A phenylalanine on a surface loop lies at the heart of this site on a Burkholderiales SCO family protein, with nonpolar residues, histidines and charged side chains around it.

The target sequence is: MPDLHLVRSDGSRTAFPQALDDGRPVALNFIYTSCTAICPVLSHSFAEFQRRLGPDRERVHMVSISIDPEQDTPRRLAEYAAHFEPGPQWEFYTGSAEASASLQRAFQAWFGGKMHHRPVTFLRAAPGQPWVRLEGFITPDELLVEYRRLVVPR

The starting minibinder, 67 residues long, is: SKEALMKILLLLIEAYKNSKDNPEEHEYLKQEIKKFVEKYRNELVEAAGGEIEIEFLDGDILRARKV

Here is the predicted structure of the unmutated complex.
């Protein structure tokens, strides 16, 4: 995977994939802020996952990456994120069109454009481990089961 | 919980309504609602008080009762 730079919703520039490699397991999805159909359901699932983890949510690095960087400024992304009350472990990223395209290719998450976006969720147990791809609208309970399967018996 | 599943169903229905101008997404969401109701039929029917009836914008109707 080529080295990329993303922009966090607070405006800070971050190196990718280094932003993901803090030692924690990662839960990752793709969204865009003008998505009024699929993305609210995806983000609700992440929000409920966070809530159900309670204090243990700090043990997982949650990441939502915009697939529409031209529209999704850091400010718009922060406004979108606020609806879901994200904790500090849940970060939202935008970037350049090139960075977005590279990430979508790397994760095989390109569906023909943002209007064709489909729900997909990715889990990784630790840096260097394979990504688990979850297709469709995964419920918070299913996400917890899959997450715990990756990290237990840690 | 059956209440959490019902909330997700209601969000899927809202997403479906919001997708009416994107035919591919609209059909995808219709099918996802059908699959979700079948997968969690008993929990959703219990949360709804006995049965579920969803009328899609094309007039198709999904009805579900506890098995």
């Amino acid at each position: 995977m080529p080295d990329l730079h993303l922009v966090r919703s607070d405006g800070s520039r971050t190196a990718f994939p280094q932003a993901l490699d803090d030692g924690r397991p990662v839960a990752l999805n793709f969204i865009y802020t003008s998505c009024t159909a699929i993305c609210p359901v995806l983000s609700h699932s992440f929000a409920e996952f966070q809530r159900r983890l309670g204090p243990d949510r700090e043990r997982v690095h949650m990441v939502s990456i915009s697939i529409d960087p031209e529209q999704d400024t850091p400010r718009r992304l922060a406004e979108y994120a606020a609806h879901f009350e994200p904790g500090p472990q849940w970060e939202f990223y935008t970037g350049s069109a090139e960075a977005s395209a590279s990430l979508q290719r790397a994760f095989q998450a390109w569906f023909g454009g943002k209007m064709h976006h489909r729900p997909v969720t990715f889990l990784r147990a630790a840096p260097g481990q394979p990504w688990v791809r979850l297709e469709g609208f995964i419920t918070p309970d299913e996400l917890l089961v899959e997450y715990r399967r990756l990290v237990v018996p840690r | 919980s059956k209440e959490a599943l019902m909330k997700i169903l209601l969000l899927l229905i809202e997403a479906y309504k919001n997708s009416k101008d994107n035919p591919e997404e609209h059909e995808y969401l219709k099918q996802e609602i059908k699959k979700f109701v079948e997968k969690y039929r008993n929990e959703l029917v219990e949360a709804a008080g006995g049965e579920i009836e969803i009328e899609f914008l094309d007039g198709d109707i999904l009805r579900a009762r506890k098995v």

The binder lays its first two helices against the target, and three of its residues meet that phenylalanine, F137. Every structure and binding effect here comes from computation rather than measurement. Edits always refer to binder residues.

## E32P and Y40V

What do E32P and Y40V do to the second helix? E32 rests against the target's F137, while Y40 lies on target T139 and hydrogen bonds to E142.

The mutant is predicted to diminish binding sharply, and no reliable bound structure emerges. Proline probably disrupts the helix, and valine cannot make tyrosine's hydrogen bond, but their effects cannot be separated.

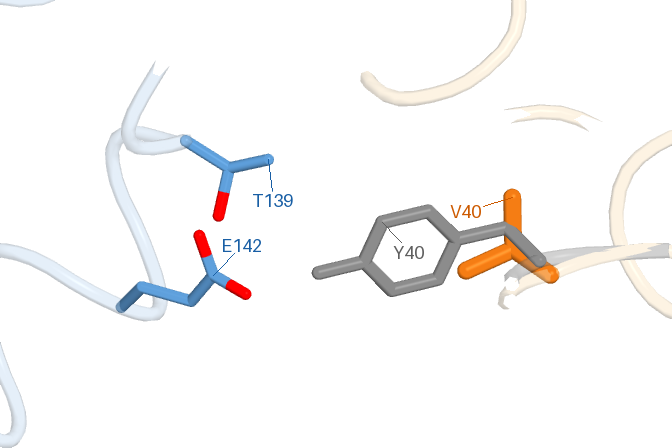
Y40V near target T139 and E142, with the mutant laid onto the earlier pose, the old side chain gray, the new one orange and target residues blue. These views use one predicted model apiece and draw its polar contacts as dashes; the text goes by what most predictions agree on, which may be fewer bonds.

## L12F and E32A

How does the binder respond to L12F with E32A? L12, in the first helix, touches the target's V41 and F137, and E32 also meets F137.

Predicted affinity falls steeply, and the binder's placement is uncertain. A ring may crowd the space leucine fills, or alanine may be too short to cover F137.

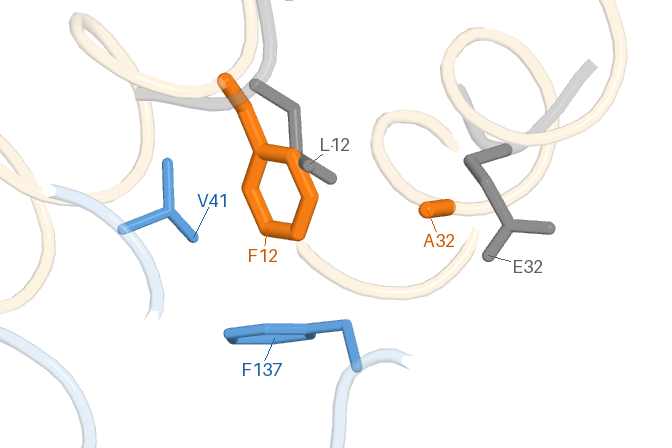
L12F and E32A beside target V41 and F137.

## A15L, L29V and K39R

What follows from A15L, L29V and K39R? A15 sits against the target's A37, L29 leans on its F137, and K39 forms a salt bridge with its E142.

This mutant comes out behind in the prediction. L15 reaches target A37, I38 and F137, V29 loses steady contact, and R39 pairs with target D141 instead. The binder shifts, and its N18 gives up a hydrogen bond to the backbone of target T36. The larger residue at 15 may be pushing the helix aside, though the other edits could contribute.

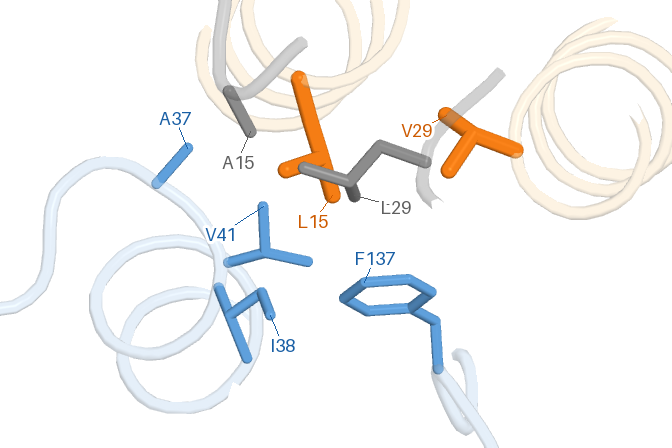
A15L and L29V with target A37, I38, V41 and F137.

## L12F, A15L and E24D

How do L12F, A15L and E24D fare together? L12 and A15 cover the target's V41, F137 and A37. E24, in the second helix, hydrogen bonds to target H116 and forms a salt bridge with R118.

The result is a large predicted loss, with no dependable bound arrangement. Enlarging two residues one helical turn apart plausibly overfills that face, but no single edit can be blamed.

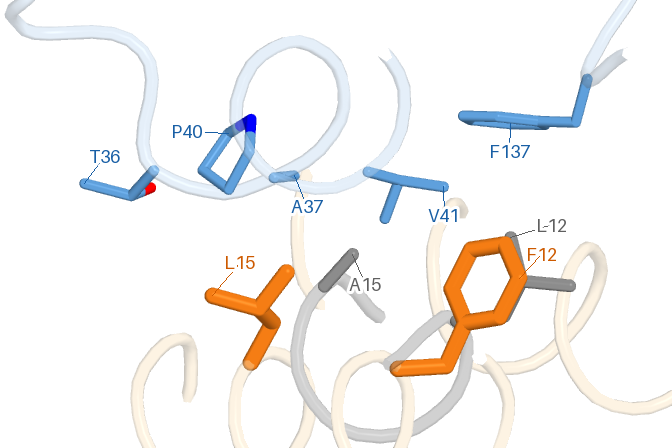
A15L and L12F with target T36, A37, P40, V41 and F137.

## S1I, L5I and L12F

What happens when L12F comes with S1I and L5I? S1 only grazes the target's D141 and L5 its T139, whereas L12 lies against its V41 and F137.

The modelled interaction gets much weaker. I1 brushes target R52 and I5 makes no lasting contact. F12 keeps both of leucine's partners, but the binder's Y28 and L29 lose F137, and Y28 also leaves target R118. The ring may be displacing the second helix. Every mutant with L12F so far does very poorly, which makes it the likeliest cause, although it never appears alone.

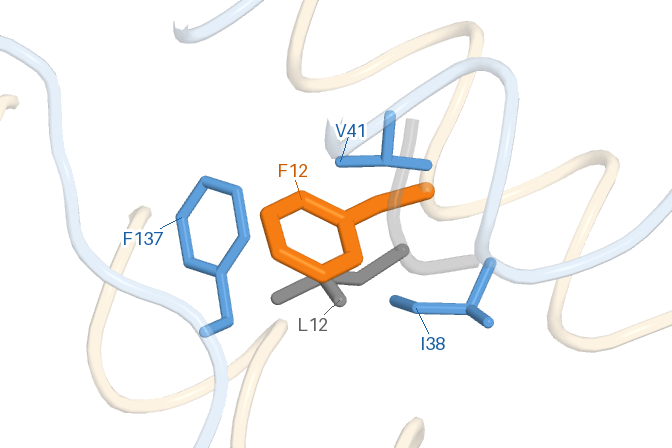
L12F among target I38, V41 and F137.

## E14Q and V67Q

What is the effect of E14Q and V67Q? Neither E14, in the first helix, nor V67, at the chain's end, is in regular contact with the target.

The pair is predicted to boost binding, and this mutant becomes the running best. Neither glutamine engages the target, so the contacts offer no explanation.

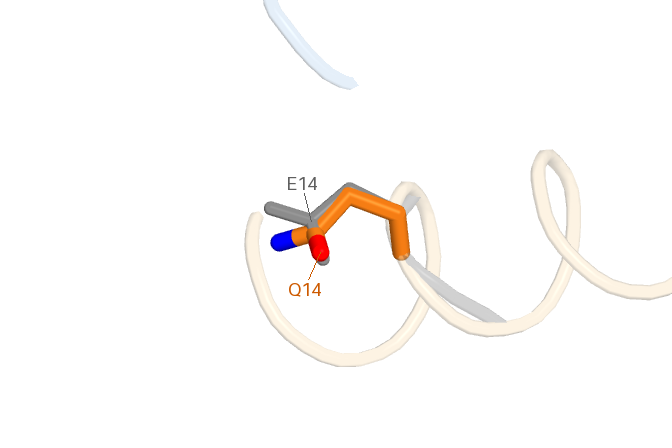
E14Q, with no target residue close enough to be drawn.

## S19A, E25Q and L29I

What do S19A, E25Q and L29I bring? S19 just brushes the target's A37. In the second helix, E25 rests on target I38 and L29 on F137.

Predicted affinity rises, and all three edits join the running best. A19 still brushes A37 and I29 stays on F137, though the binder's Y28 leaves I38. Q25 keeps I38 and adds hydrogen bonds to the backbone of target M115 and H117. Glutamine's amide can donate hydrogen bonds to backbone carbonyls, which a charged glutamate cannot. That is an attractive explanation, but the credit belongs to the group.

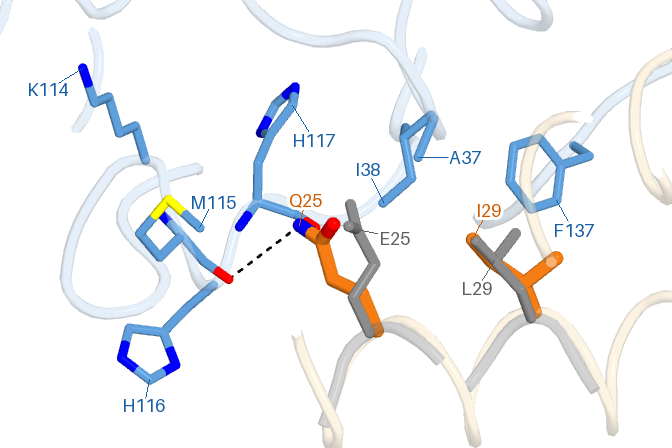
E25Q and L29I with target A37, I38, F137 and the loop from K114 to H117.

## A15T

What does A15T do on its own? The methyl group of A15 sits directly against the target's A37.

The mutant comes out far behind in the prediction. T15 hydrogen bonds to the backbone of A37 and also reaches target V41. Elsewhere, the binder's K7, I8 and Y40 lose target H44, P140 and T139, respectively. The space seems too tight for a branched side chain, consistent with the A15L mutants, and a new hydrogen bond does not make up the difference.

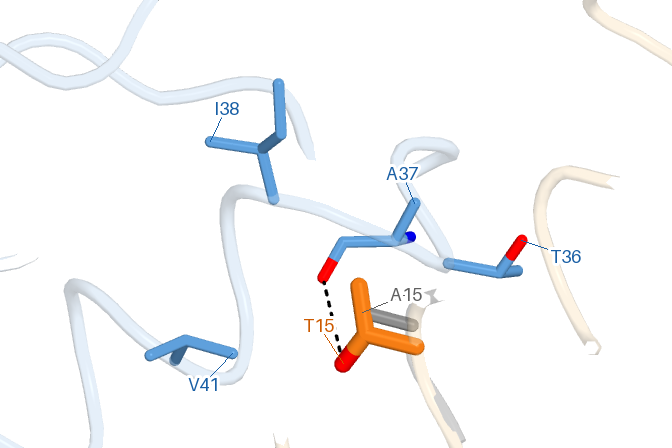
A15T beside target T36, A37, I38 and V41.

## E24K

How does E24K, a charge reversal, play out? E24 holds the target's H116 through a hydrogen bond and its R118 through a salt bridge.

The modelled interaction gets weaker. K24 merely lies against H116, and the binder's neighboring Q25 loses its bond to the backbone of target M115. A positive side chain next to an arginine probably trades attraction for repulsion.

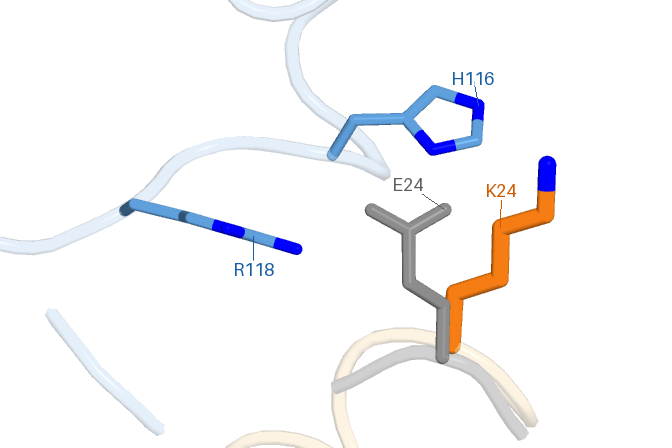
E24K next to target H116 and R118.

## L5F

Does L5F make a difference? L5, near the start of the first helix, makes only glancing contact with the target's T139.

Predicted binding is essentially unchanged, so the running best keeps leucine. F5 just grazes target D141, which suggests that the ring finds little to bury at this edge.

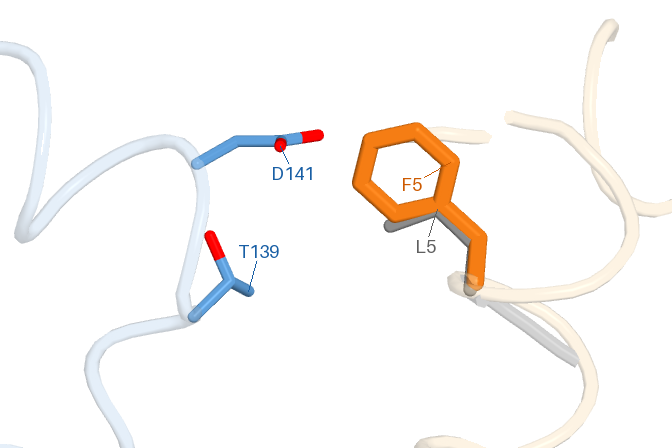
L5F near target T139 and D141.

## L11Q and I29A

What comes of L11Q with I29A? L11 lies against the target's H44, and I29 against its F137.

Predicted affinity falls a long way. Q11 touches H44 and target V41, but A29 no longer reaches the target. The binder's K7 leaves H44, and its Q25 loses target I38 and the bond to M115. Removing nonpolar bulk beside F137 may loosen the second helix, echoing the lost contact with L29V, though L11Q could share the cost.

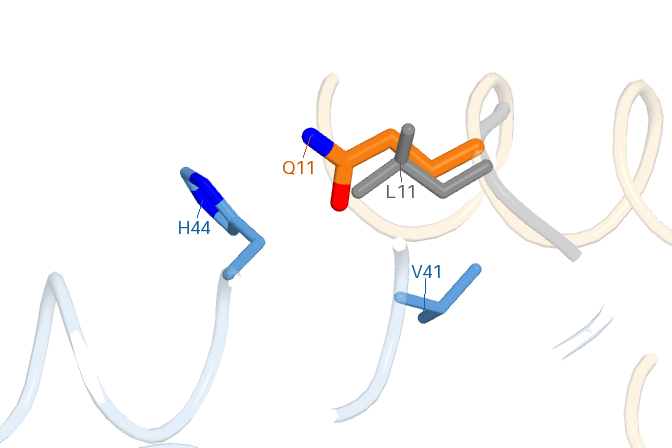
L11Q beside target V41 and H44.

## L5W

What about L5W? In the running best, L5 still only skims the target's T139.

This edit brings a predicted loss, even though W5 settles against both T139 and target D141. The contacts do not account for it. Perhaps tryptophan, larger than the tolerated phenylalanine, fits awkwardly along this polar rim.

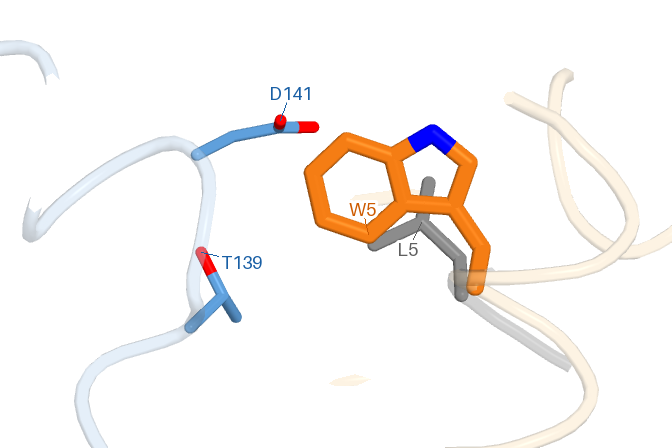
L5W with target T139 and D141.

## A4R, Q25L and Y28F

How do A4R, Q25L and Y28F affect the fit? A4 is on the fringe, near the target's R52. Q25 touches target I38 and bonds to the backbone of M115 and H117, while Y28 lies across target R118, P119 and F137.

The mutant is predicted to diminish binding greatly, and the binder moves. R4 gains a hydrogen bond to target H44 and a salt bridge with E85. However, L25 only skims R118, F28 retains just F137, and the binder's E24 and Y40 lose their hydrogen bonds to target H116 and E142. Leucine cannot replace glutamine's bonds, and the arginine may draw the binder out of position, but their shares are unknown.

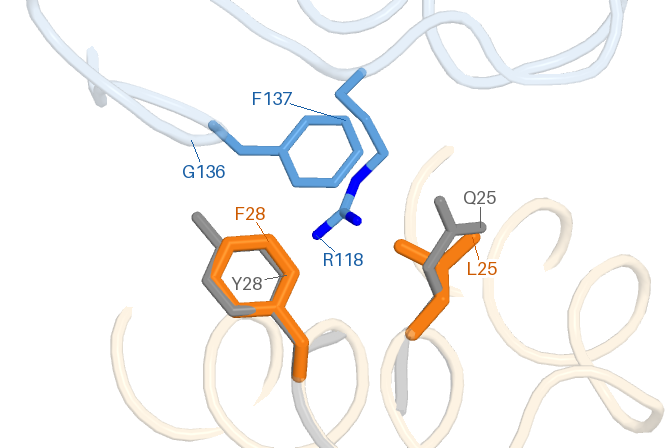
Q25L and Y28F with target R118, G136 and F137, with the old binder laid onto the new pose.

## I8F

What does I8F do in the first helix? I8 rests on the target's T139 and P140.

The mutant comes out ahead in the prediction and becomes the running best. F8 keeps both partners and extends to target V41, H44, F137 and I138, while the binder's L12 releases V41 and its Y40 releases T139. The ring appears to fill a largely nonpolar hollow that isoleucine leaves partly empty. Because the edit stands alone, the predicted gain is its own.

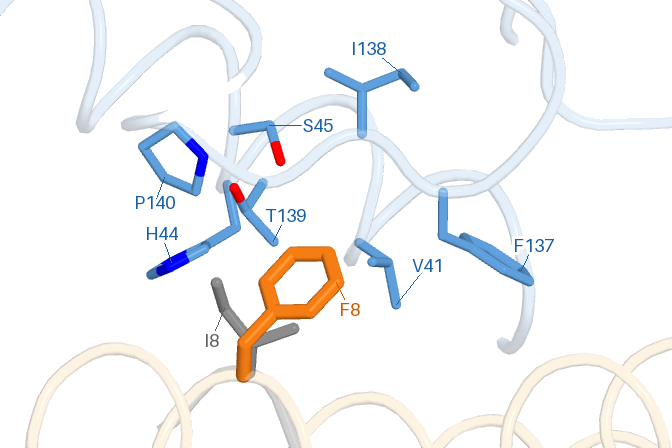
I8F among target V41, H44, S45 and F137 through P140.

## A4S and L44V

Do A4S and L44V matter? A4 lightly brushes the target's R52, and L44, in the second helix, has no lasting contact.

Predicted affinity holds about level, and neither edit is kept. S4 grazes R52 and target D141, V44 stays clear, and the backbone of the binder's S1 gains a hydrogen bond to D141. Such peripheral contacts probably contribute little.

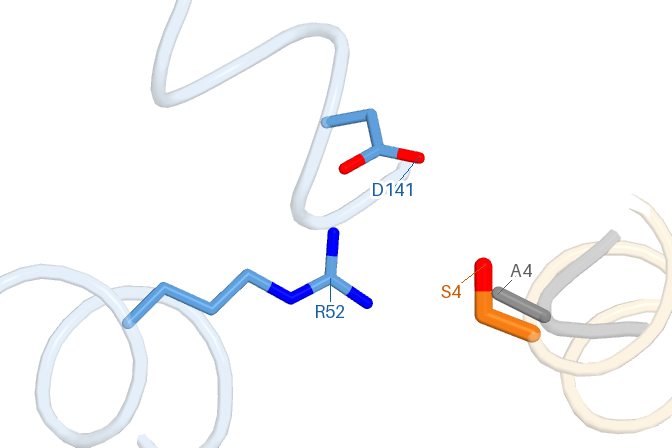
A4S near target R52 and D141.

## L11R and E24D

Where do L11R and E24D lead? L11 leans on the target's H44, and E24 bonds to its H116 and R118.

The modelled interaction stays about as strong, and the running best stands. R11 still lies on H44 and adds a hydrogen bond, though the binder's F8 loses that histidine. D24 preserves both the hydrogen bond and the salt bridge. Alongside E24K, this suggests that negative charge matters more than length at position 24.

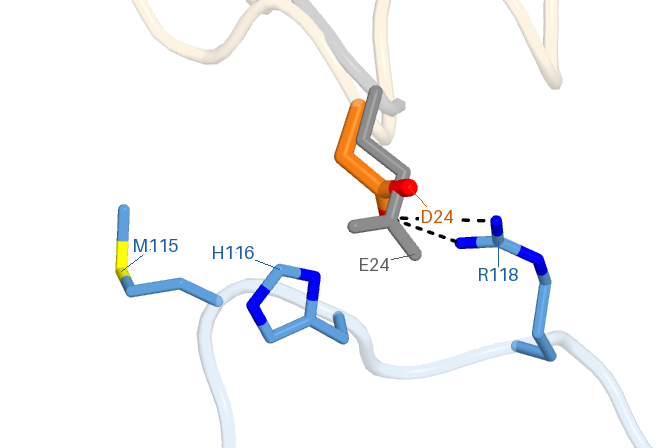
E24D with target M115, H116 and R118.

## What the target wants

The best design overall carries I8F, E14Q, S19A, E25Q, L29I and V67Q. It is predicted to bind far better than the start, with a confidently modelled interface.

Its sequence is: SKEALMKFLLLLIQAYKNAKDNPEQHEYIKQEIKKFVEKYRNELVEAAGGEIEIEFLDGDILRARKQ

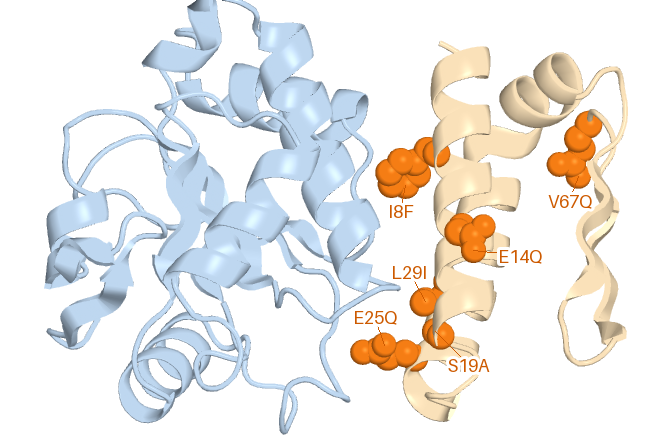
The final complex, with the target pale blue, the binder pale orange and side chains that differ from the start as orange spheres.

The predictions favor a closely fitted core around the target's F137: phenylalanine at binder position 8, leucine at 12, a small alanine at 15 and a substantial aliphatic residue such as isoleucine at 29. Y28 and E32 complete the cover, and K7 and L11 flank target H44. Of these preferences, those at 8 and 15 have the firmest support, from single edits.

Around the core, the favored designs supply matching polar groups. An acid at binder position 24 meets target H116 and R118, and glutamine at 25 bonds to the same loop's backbone. The binder's N18 holds the backbone of target T36, while its K39 and Y40 engage target E142.

The predictions argue against threonine at 15, lysine at 24 and tryptophan at 5. Combined edits also cast doubt on a ring at 12, leucine at 15 or 25, shorter side chains at 29 and proline within the second helix. Added contacts appear to help little when they unsettle those already in place.